# Antibody Fv designs against a DjlA N-terminal domain protein

The target is the co-chaperone DjlA N-terminal domain-containing protein from Pantoea sp. ICBG 1758.

Target sequence: MRVSDLTLMEFIARINVMNLALFANGEVNEDLKPAITELIEALDLSEEGRFLCRKLMSRQQAELERDFHTALDQLFFSLEPVADWPNMAHRVQVIYMVLVEEKGELTESEITLAQELAETLALDVDYYLDRTD

Starting Fv, numbered sequentially along each chain: VH: EVQLQESGPSLVKPSQTLSLTCSVTGDSITKNFWSWIRKFPGNKLEYMGYISYNGNTYYHPSLKSRISITRDTSKNQYYLQLNSVTTEDTATYYCARGNLDYWGQGTSVTVSS VL: DIVLTQSPATLSVTPGDSVSLSCRASQSVSVLLHWYQQKSHESPRLLIKYESYRASGIPSRFSGSGSGTDFTLSINSVETEDFGMYFCQQLFSLPFTFGGGTKLEIK

The two are predicted to dock like this:
């Protein structure tokens, strides 16, 4: 993975929303881990990128387990700059939606977090929630 | 090997514009983002801003009204302009690649009448 | 702006000692913290990326750790070429910010 502000920003944002989806119901959804692994492997990361990915995933998951509300606030704060980049914002929202839709109907928590994510990213959540499968 | 070299005046008068050039060899400025950082007397470092691989810029909010970062891809150079300087702008100015893995040697700039 | 507070300001040691330098962030910066060394008459040199990933060519006596707000650079068995200034830098949010530095000097 090339190292740049824009590349790094999107990479971090993608990891954050994968963890958001993984913990959307308050605890780890083990059923999503294979899909997350697939998304990460598709990135074809360098050694440095794989290190950062593993470190971010591990640190953020530990914080979500320890203090969910605080960790969630920090996660959304880190996403605020993404709103200035609409194409990146769209791609980031899509990753969240694809993951939470993997098992079918969305839970109330998954919908609420989709709404909060779209607000943070300056997106219209109705576009993403009105989709039919 | 990636190398960066700053060039420009070492003395600038107050209210004038500080103009610096960063010459890059060993890498293309169209493949990363490129930063300006300065170190004040007393060892305080300040990140000033960047120009990205596609020409987008970011500027530190405290400098936004006075700073401009531009580039010339045909010369593989990027530039800092800082308008309306005061003695508070006296510093060593560095150019650096991306996540600041390669730095120029730095150029000392004094703002004095 | 995220403030990084480094301590101590000066650390006096004898070559061979093991030392730890502290960097405390005003809010969590996750793992997005770098460490730099700057010796007299030189530009900054990147030592540690992303809290604990050692940059290319950096000796293994340098290591980093952290907790999102509290970060440590460790130097196991300080060598004479290690004396100089050390800075931390966060990459969590713009503007990127640096700590005030720790001077490592010979006792």
């Amino acid at each position: 993975m090339r190292v740049s502000d824009l590349t790094l920003m999107e990479f971090i944002a993608r990891i954050n929303v994968m963890n958001l989806a993984l913990f959307a119901n308050g605890e780890v959804n083990e059923d999503l881990k294979p899909a997350i692994t697939e998304l990460i492997e598709a990135l074809d990361l360098s050694e440095e990128g794989r290190f950062l990915c593993r470190k971010l995933m591990s640190r953020q998951q530990a914080e979500l387990e320890r203090d969910f509300h605080t960790a969630l606030d920090q996660l959304f704060f880190s996403l605020e700059p993404v709103a200035d980049w609409p194409n990146m914002a769209h791609r980031v929202q899509v990753i969240y939606m694809v993951l939470v839709e993997e098992k079918g109907e969305l839970t109330e928590s998954e919908i609420t977090l989709a709404q909060e994510l779209a607000e943070t990213l300056a997106l219209d959540v109705d576009y993403y929630l009105d989709r039919t499968d | 090997e990636v190398q960066l070299q700053e060039s420009g005046p070492s003395l600038v008068k107050p209210s004038q514009t500080l103009s610096l050039t960063c010459s890059v060899t060993g890498d293309s400025i169209t493949k990363n983002f490129w930063s300006w950082i300065r170190k004040f007397p007393g060892n305080k470092l300040e990140y000033m801003g960047y120009i990205s691989y596609n020409g987008n810029t970011y500027y530190h909010p405290s400098l936004k009204s006075r700073i401009s970062i531009t580039r010339d891809t045909s010369k593989n150079q990027y530039y800092l302009q800082l308008n309306s300087v005061t003695t508070e702008d006296t510093a060593t100015y560095y150019c650096a690649r991306g996540n600041l893995d390669y730095w120029g040697q730095g150029t000392s700039v004094t703002v004095s009448s | 702006d995220i403030v990084l507070t480094q301590s101590p300001a000066t650390l006096s040691v004898t070559p061979g000692d093991s030392v730890s330098l502290s960097c405390r962030a005003s809010q969590s910066v996750s793992v997005l913290l770098h460490w730099y060394q700057q010796k007299s008459h030189e530009s900054p040199r990147l030592l540690i990326k992303y809290e604990s990933y050692r940059a290319s060519g950096i000796p293994s006596r340098f290591s980093g750790s952290g907790s999102g707000t509290d970060f440590t650079l460790s130097i196991n068995s300080v060598e004479t070429e290690d004396f100089g200034m050390y800075f931390c830098q966060q990459l969590f949010s713009l503007p990127f910010t640096f700590g005030g530095g720790t001077k490592l000097e010979i006792k």

All structures and binding outcomes here are computed predictions, not measurements.

## Design 1: VH Y50F and VL F92D

VH Y50 (CDR-H2) has no consistent target contact, while VL F92 (CDR-L3) rests against target F77 and S78. The predicted effect is strongly negative, and the starting Fv remains the working design. The variant cannot be placed reliably. A charged aspartate is probably a poor partner for F77, though the VH substitution may contribute.

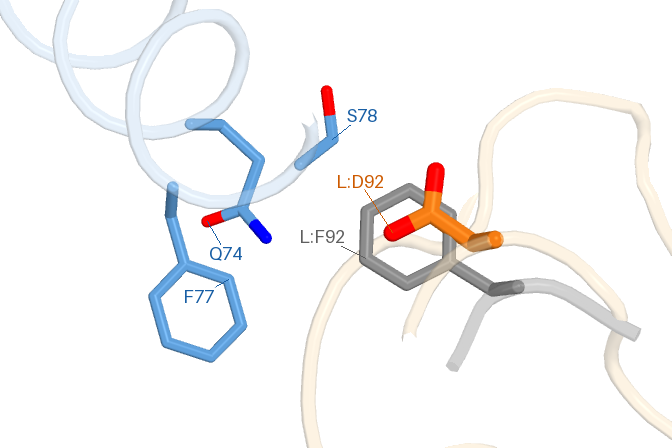
VL F92D near target Q74, F77 and S78, with the old side chain gray, the new one orange and target residues blue. These views use one predicted model apiece and draw its polar contacts as dashes; a bond that most other predictions lack is treated as absent in the text.

## Design 2: VH F33L and VL S28N

VH F33 (CDR-H1) does not engage the target, and VL S28 (CDR-L1) only grazes target Q74. The modelled interaction gets stronger, making this the working design. VH L33 is likewise unengaged, but VL N28 hydrogen-bonds to target E63 and Q74, adds a backbone hydrogen bond with Q74 and lies against it. The longer amide, both donor and acceptor, is the likelier source of the gain.

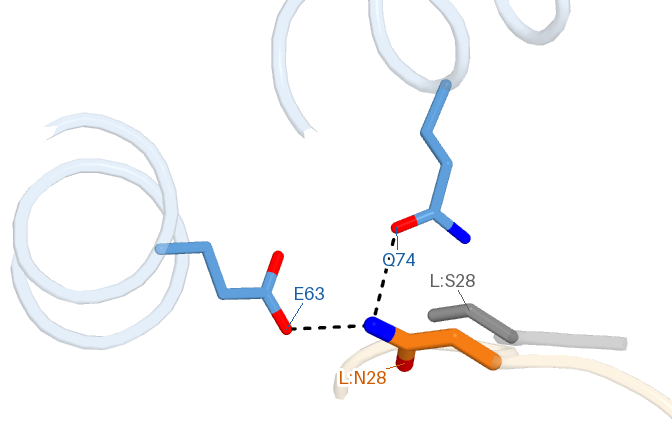
VL S28N with target E63 and Q74.

## Design 3: VL K49R/S52P

Framework residue VL K49 lies against target E48 and forms a salt bridge with it. VL S52 (CDR-L2) brushes target F51 and K55. The pair brings a large predicted loss and is dropped. No dependable pose emerges. Arginine keeps the charge but is bulkier, and proline restricts the backbone, so either could disturb this loop's fit.

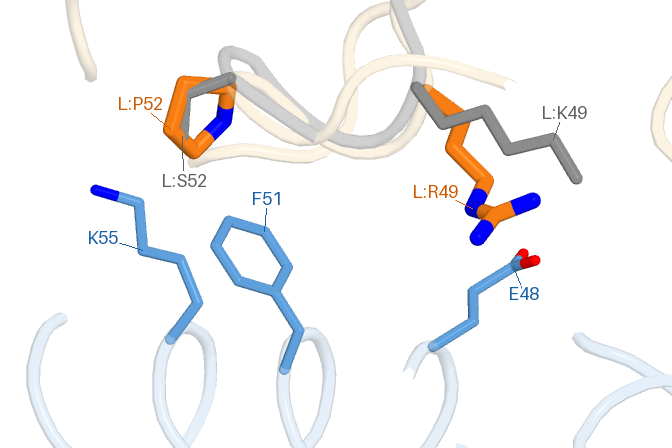
VL K49R/S52P laid onto the earlier pose, with target E48, F51 and K55.

## Design 4: VH Y50A and VL Q27L

In the working design, VH Y50 leans on target W85, and VL Q27 (CDR-L1) just reaches target F77. The change is predicted to boost binding, and both substitutions carry forward. VH A50 gives up the W85 contact, while VL L27 settles against F77. Nonpolar contact with that ring may outweigh what the tyrosine supplied.

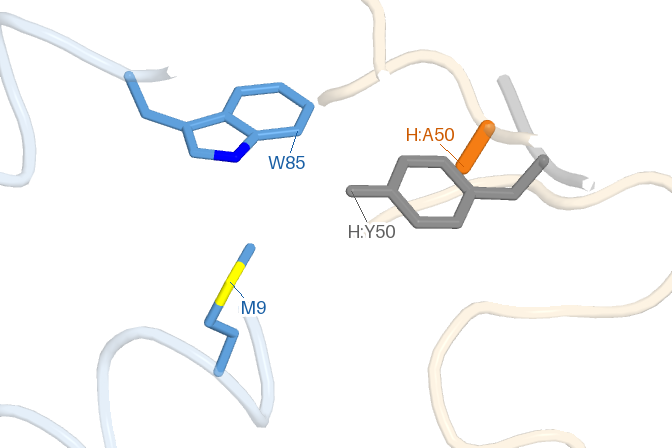
VH Y50A with target M9 and W85.

## Design 5: VH S52D and VL L94R

VH S52 (CDR-H2) skims target W85, and VL L94 (CDR-L3) sits against target M9. The result is a predicted gain and a new working design. VH D52 holds no lasting contact, and VL R94 only brushes M9, so the contacts do not explain the improvement.

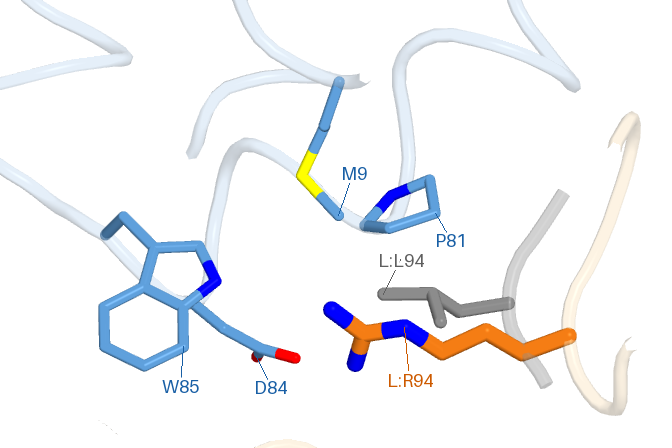
VL L94R with target M9, P81, D84 and W85.

## Design 6: VL V31Y/S93E

VL V31 (CDR-L1) nestles against target K55, L56 and R59, and VL S93 (CDR-L3) meets target F77. The modelled interaction gets much weaker, and neither substitution is kept. The binding position becomes uncertain. Tyrosine may be too large for the valine's space, and glutamate brings a charge beside an aromatic ring.

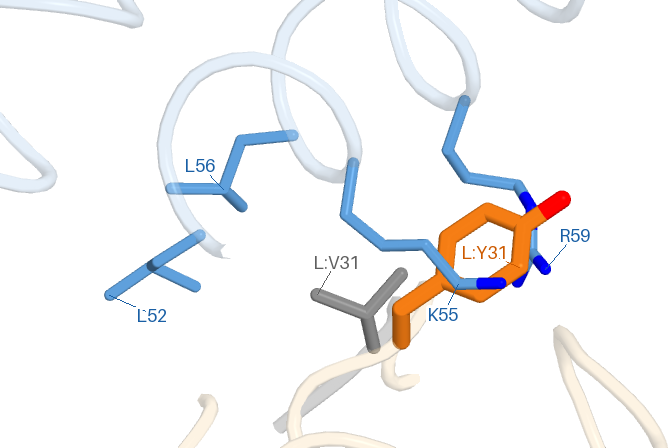
VL V31Y laid onto the earlier pose, with target L52, K55, L56 and R59.

## Design 7: VH N56L and VL N28D

VH N56 (CDR-H2) lies against target W85, and VL N28 hydrogen-bonds to target E63 and Q74. The predicted effect is negative, so the working design stands. VH L56 still meets W85. VL D28 forms a salt bridge with target R59 but sits near the like-charged E63, and the Q74 bonds disappear. R59 also loses its backbone hydrogen bond with VL S30, its contact with VL V31 and its salt bridge with VL E51. The new ion pair seems to cost more than it supplies.

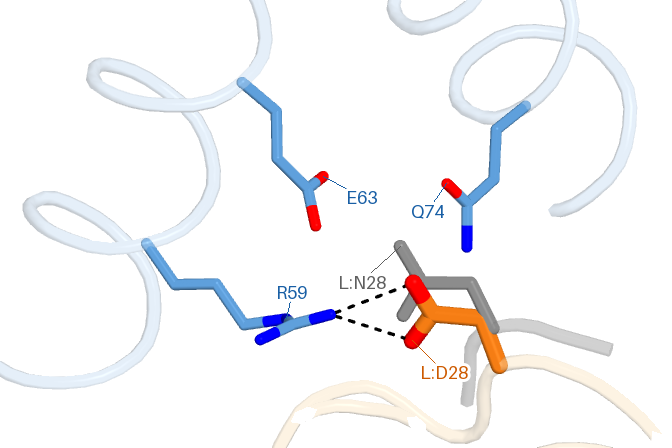
VL N28D with target R59, E63 and Q74.

## Design 8: VH N99S and VL N28S

VH N99 (CDR-H3) has no regular target contact, whereas VL N28 bonds to target E63 and Q74. This pair is predicted to diminish binding and is set aside. VH S99 remains unengaged, and VL S28 merely grazes Q74. Serine is probably too short to keep the hydrogen bonds.

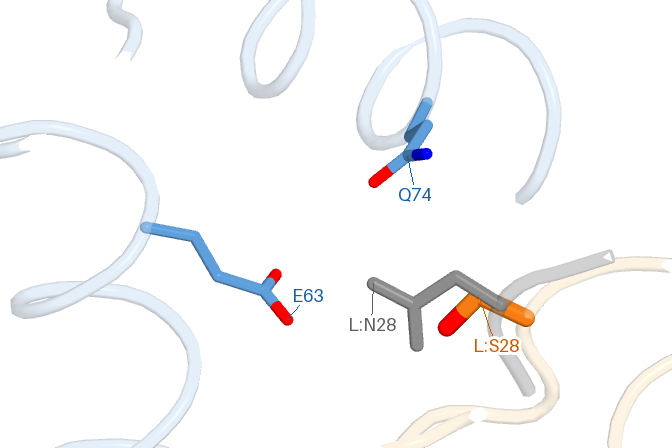
VL N28S with target E63 and Q74.

## Design 9: VH N32T and VL F92H

VH N32 (CDR-H1) makes no persistent contact, and VL F92 covers target Q74, F77 and S78. A large predicted loss leaves the working design unchanged. VH T32 picks up target R2 and D5, but VL H92 retains only F77, and VL N28 loses its backbone bond with Q74. The smaller, more polar ring appears to fill this site poorly.

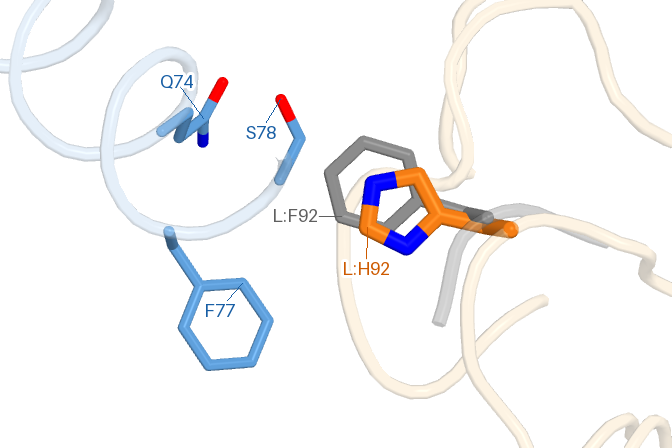
VL F92H with target Q74, F77 and S78.

## Design 10: VL Y50F/S52A

VL Y50 (CDR-L2) rests on target L8, E48 and L52, while VL S52 lightly touches target F51 and K55. The modelled interaction weakens, and the pair is discarded. VL F50 keeps the same neighbors, and VL A52 brushes only F51. Both substitutions remove a hydroxyl. The tyrosine's may matter, since VL Y50 hydrogen-bonds to E48 in the starting model, but the contacts here say little.

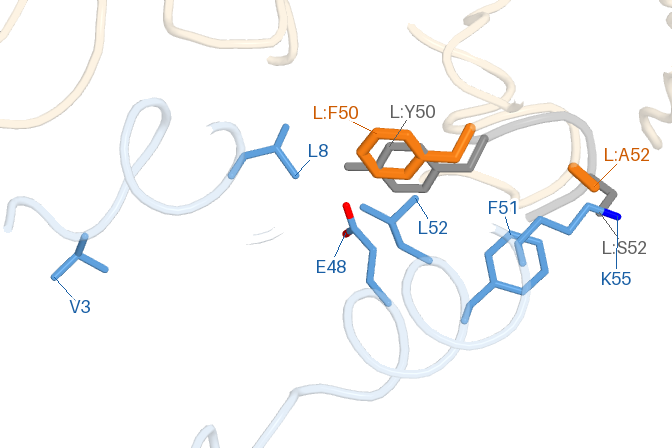
VL Y50F/S52A with target V3, L8, E48, F51, L52 and K55.

## Design 11: VL K49D/Y50I

VL K49 forms the salt bridge with target E48, and VL Y50 contacts target L8, E48 and L52. The predicted effect is sharply negative, and the working design holds. The model finds no convincing placement. Aspartate would probably repel E48, and isoleucine lacks the tyrosine's flat ring and hydroxyl.

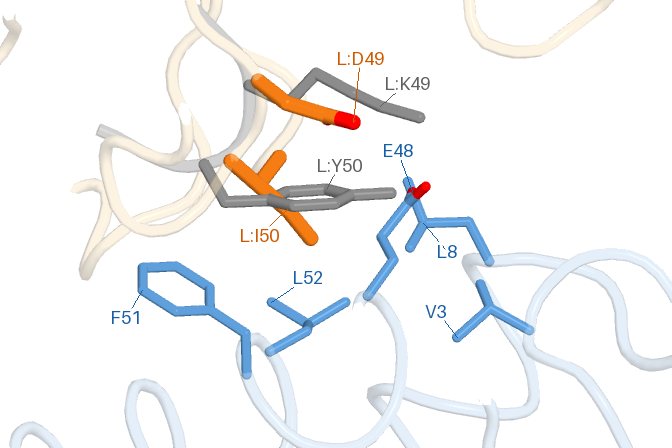
VL K49D/Y50I laid onto the earlier pose, with target V3, L8, E48, F51 and L52.

## Design 12: VH A50Y/Y53H

VH A50 does not engage the target, and VH Y53 (CDR-H2) skims target D5 and T7. The modelled interaction strengthens, and this becomes the working design. The restored VH Y50 grazes target M9 and W85, and VH H53 grazes T7. The clearer change is at VL R94, which now forms a salt bridge with target D84 and lies against W85. The VH substitutions may help position that arginine, though their shares cannot be separated.

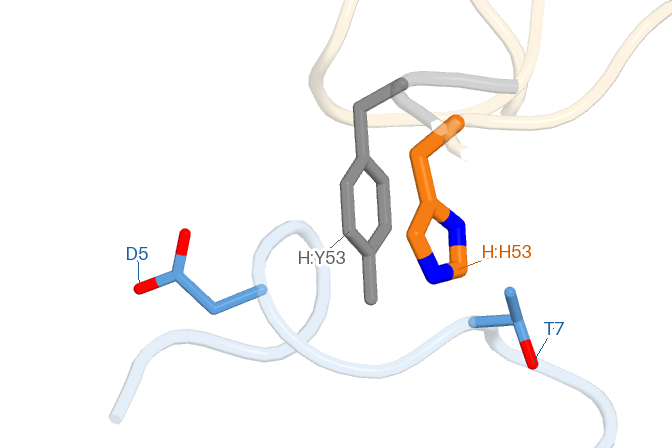
VH Y53H with target D5 and T7.

## Design 13: VH Y50R and VL Y50N

VH Y50 lightly contacts target M9 and W85. VL Y50 hydrogen-bonds to target E48 and rests against E48 and L52. The outcome is a large predicted loss, so both tyrosines stay. No pose is trustworthy. VL N50 probably covers too little surface, and VH R50 may repel VL R94, which contacts the same target patch.

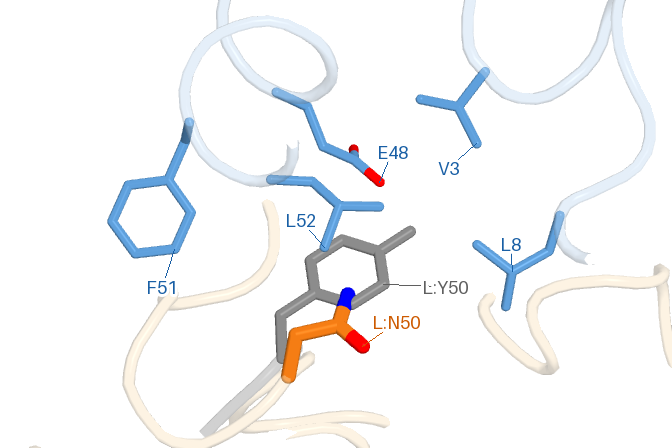
VL Y50N laid onto the earlier pose, with target V3, L8, E48, F51 and L52.

## Design 14: VL L27Q/N28S

VL L27 no longer has a consistent target contact, while VL N28 keeps its bonds to target E63 and Q74. Reverting both is predicted to diminish binding, and the working design is retained. VL Q27 just reaches target F77, and VL S28 only brushes E63 and Q74. The missing hydrogen bonds are again the likeliest cause.

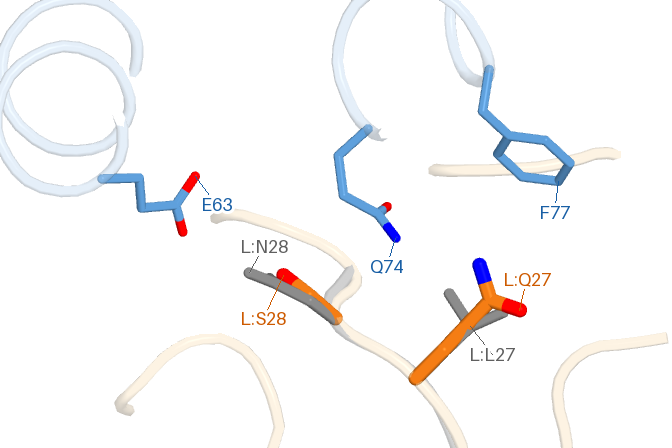
VL L27Q/N28S with target E63, Q74 and F77.

## Design 15: VL N28S/R94L

VL N28 bonds to target E63 and Q74. VL R94 lies along target M9 and W85 and pairs with target D84. The modelled interaction gets far weaker, and neither reversion is kept. VL S28 makes only glancing contacts, and VL L94 retains just M9. The drop exceeds those of the earlier VL N28S designs, suggesting that the arginine's reach and charge now matter.

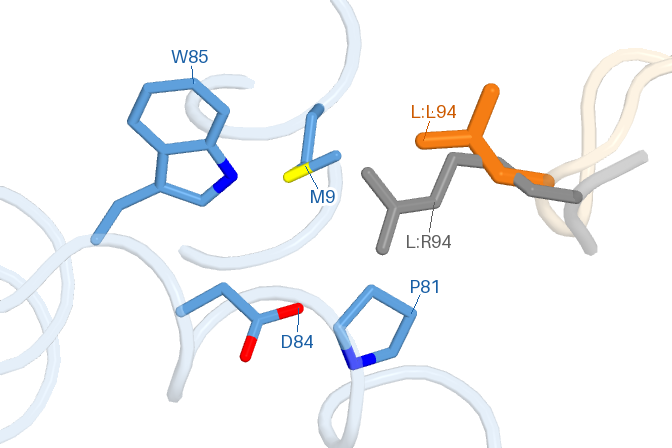
VL R94L with target M9, P81, D84 and W85.

## Design 16: VH N32Q and VL S52Y

VH N32 has no stable target contact, and VL S52 now hydrogen-bonds to target K55. The predicted effect is strongly negative, leaving the working design in place. The complex has no reliable pose. A tyrosine may not fit beside target F51 and K55, although the VH substitution cannot be excluded.

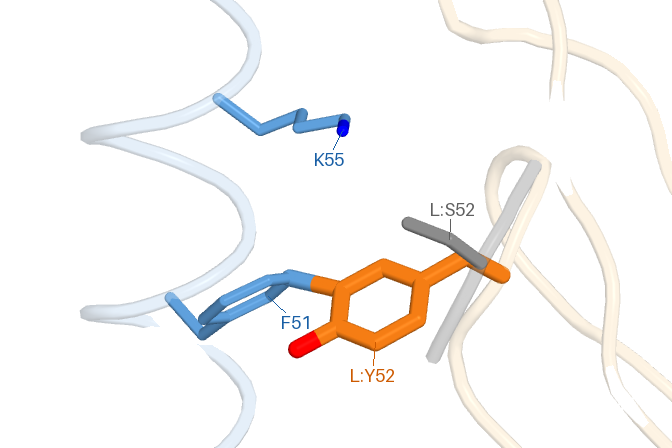
VL S52Y with target F51 and K55.

## Design 17: VH N56D and VL Y53K

VH N56 rests against target W85, and VL Y53 (CDR-L2) against target E48 and F51. The pair is predicted to diminish binding greatly and is not carried forward. VH D56 keeps W85, while VL K53 keeps F51 and trades its E48 contact for a salt bridge with target E47. VL S93 gains contact with target F77, but VL R94 loses W85. The new contacts apparently cannot make up for the aromatic ring and the arginine's hold on W85.

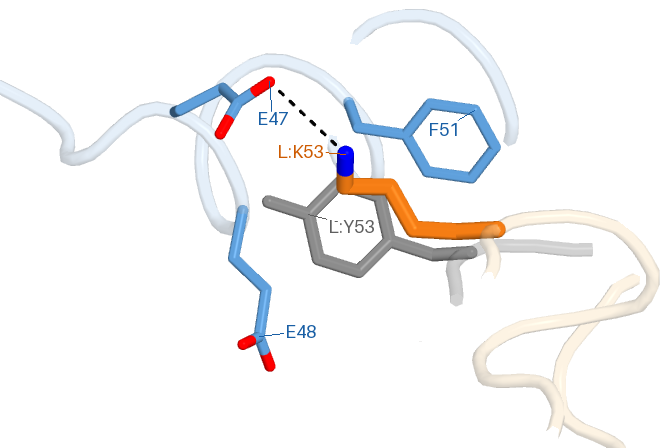
VL Y53K with target E47, E48 and F51.

## The final design

Design 12 is the best overall, with a confidently modelled interface and a large predicted gain over the start. It carries VH F33L/S52D/Y53H and VL Q27L/S28N/L94R.

Final sequence: VH: EVQLQESGPSLVKPSQTLSLTCSVTGDSITKNLWSWIRKFPGNKLEYMGYIDHNGNTYYHPSLKSRISITRDTSKNQYYLQLNSVTTEDTATYYCARGNLDYWGQGTSVTVSS VL: DIVLTQSPATLSVTPGDSVSLSCRASLNVSVLLHWYQQKSHESPRLLIKYESYRASGIPSRFSGSGSGTDFTLSINSVETEDFGMYFCQQLFSRPFTFGGGTKLEIK

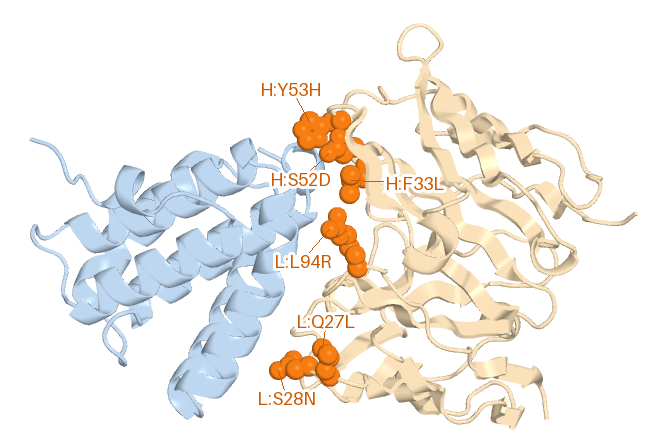
The whole final complex, with the target pale blue, the binder pale orange and side chains that differ from the start as orange spheres.

## What this target wants

The predictions favor an interface carried mostly by VL against the target's helices. Every design pairs two substitutions, so preferences at single positions are inferences.

Around target E48, F51 and L52, the models favor the lysine at VL K49 and the aromatic rings of VL Y50 and Y53. Target K55 and R59 suit the acidic VL E51, with compact neighbors at VL V31 and S52. Target E63 and Q74 favor the neutral amide of VL N28 over serine or aspartate.

Nonpolar contacts come from VL F92 on target F77 and S78, VL L32 on target I12 and VL L91 on target L8. At target M9, D84 and W85, the predictions favor the long, positive side chain of VL R94, with VH N56 also against W85.

The changes to avoid are bulk at VL V31 or S52, proline at VL S52, replacement of VL K49, Y50, Y53 or F92, and a negative charge facing target E48 or E63. A new salt bridge brings no predicted gain in the designs where it displaces established hydrogen bonds or aromatic contact.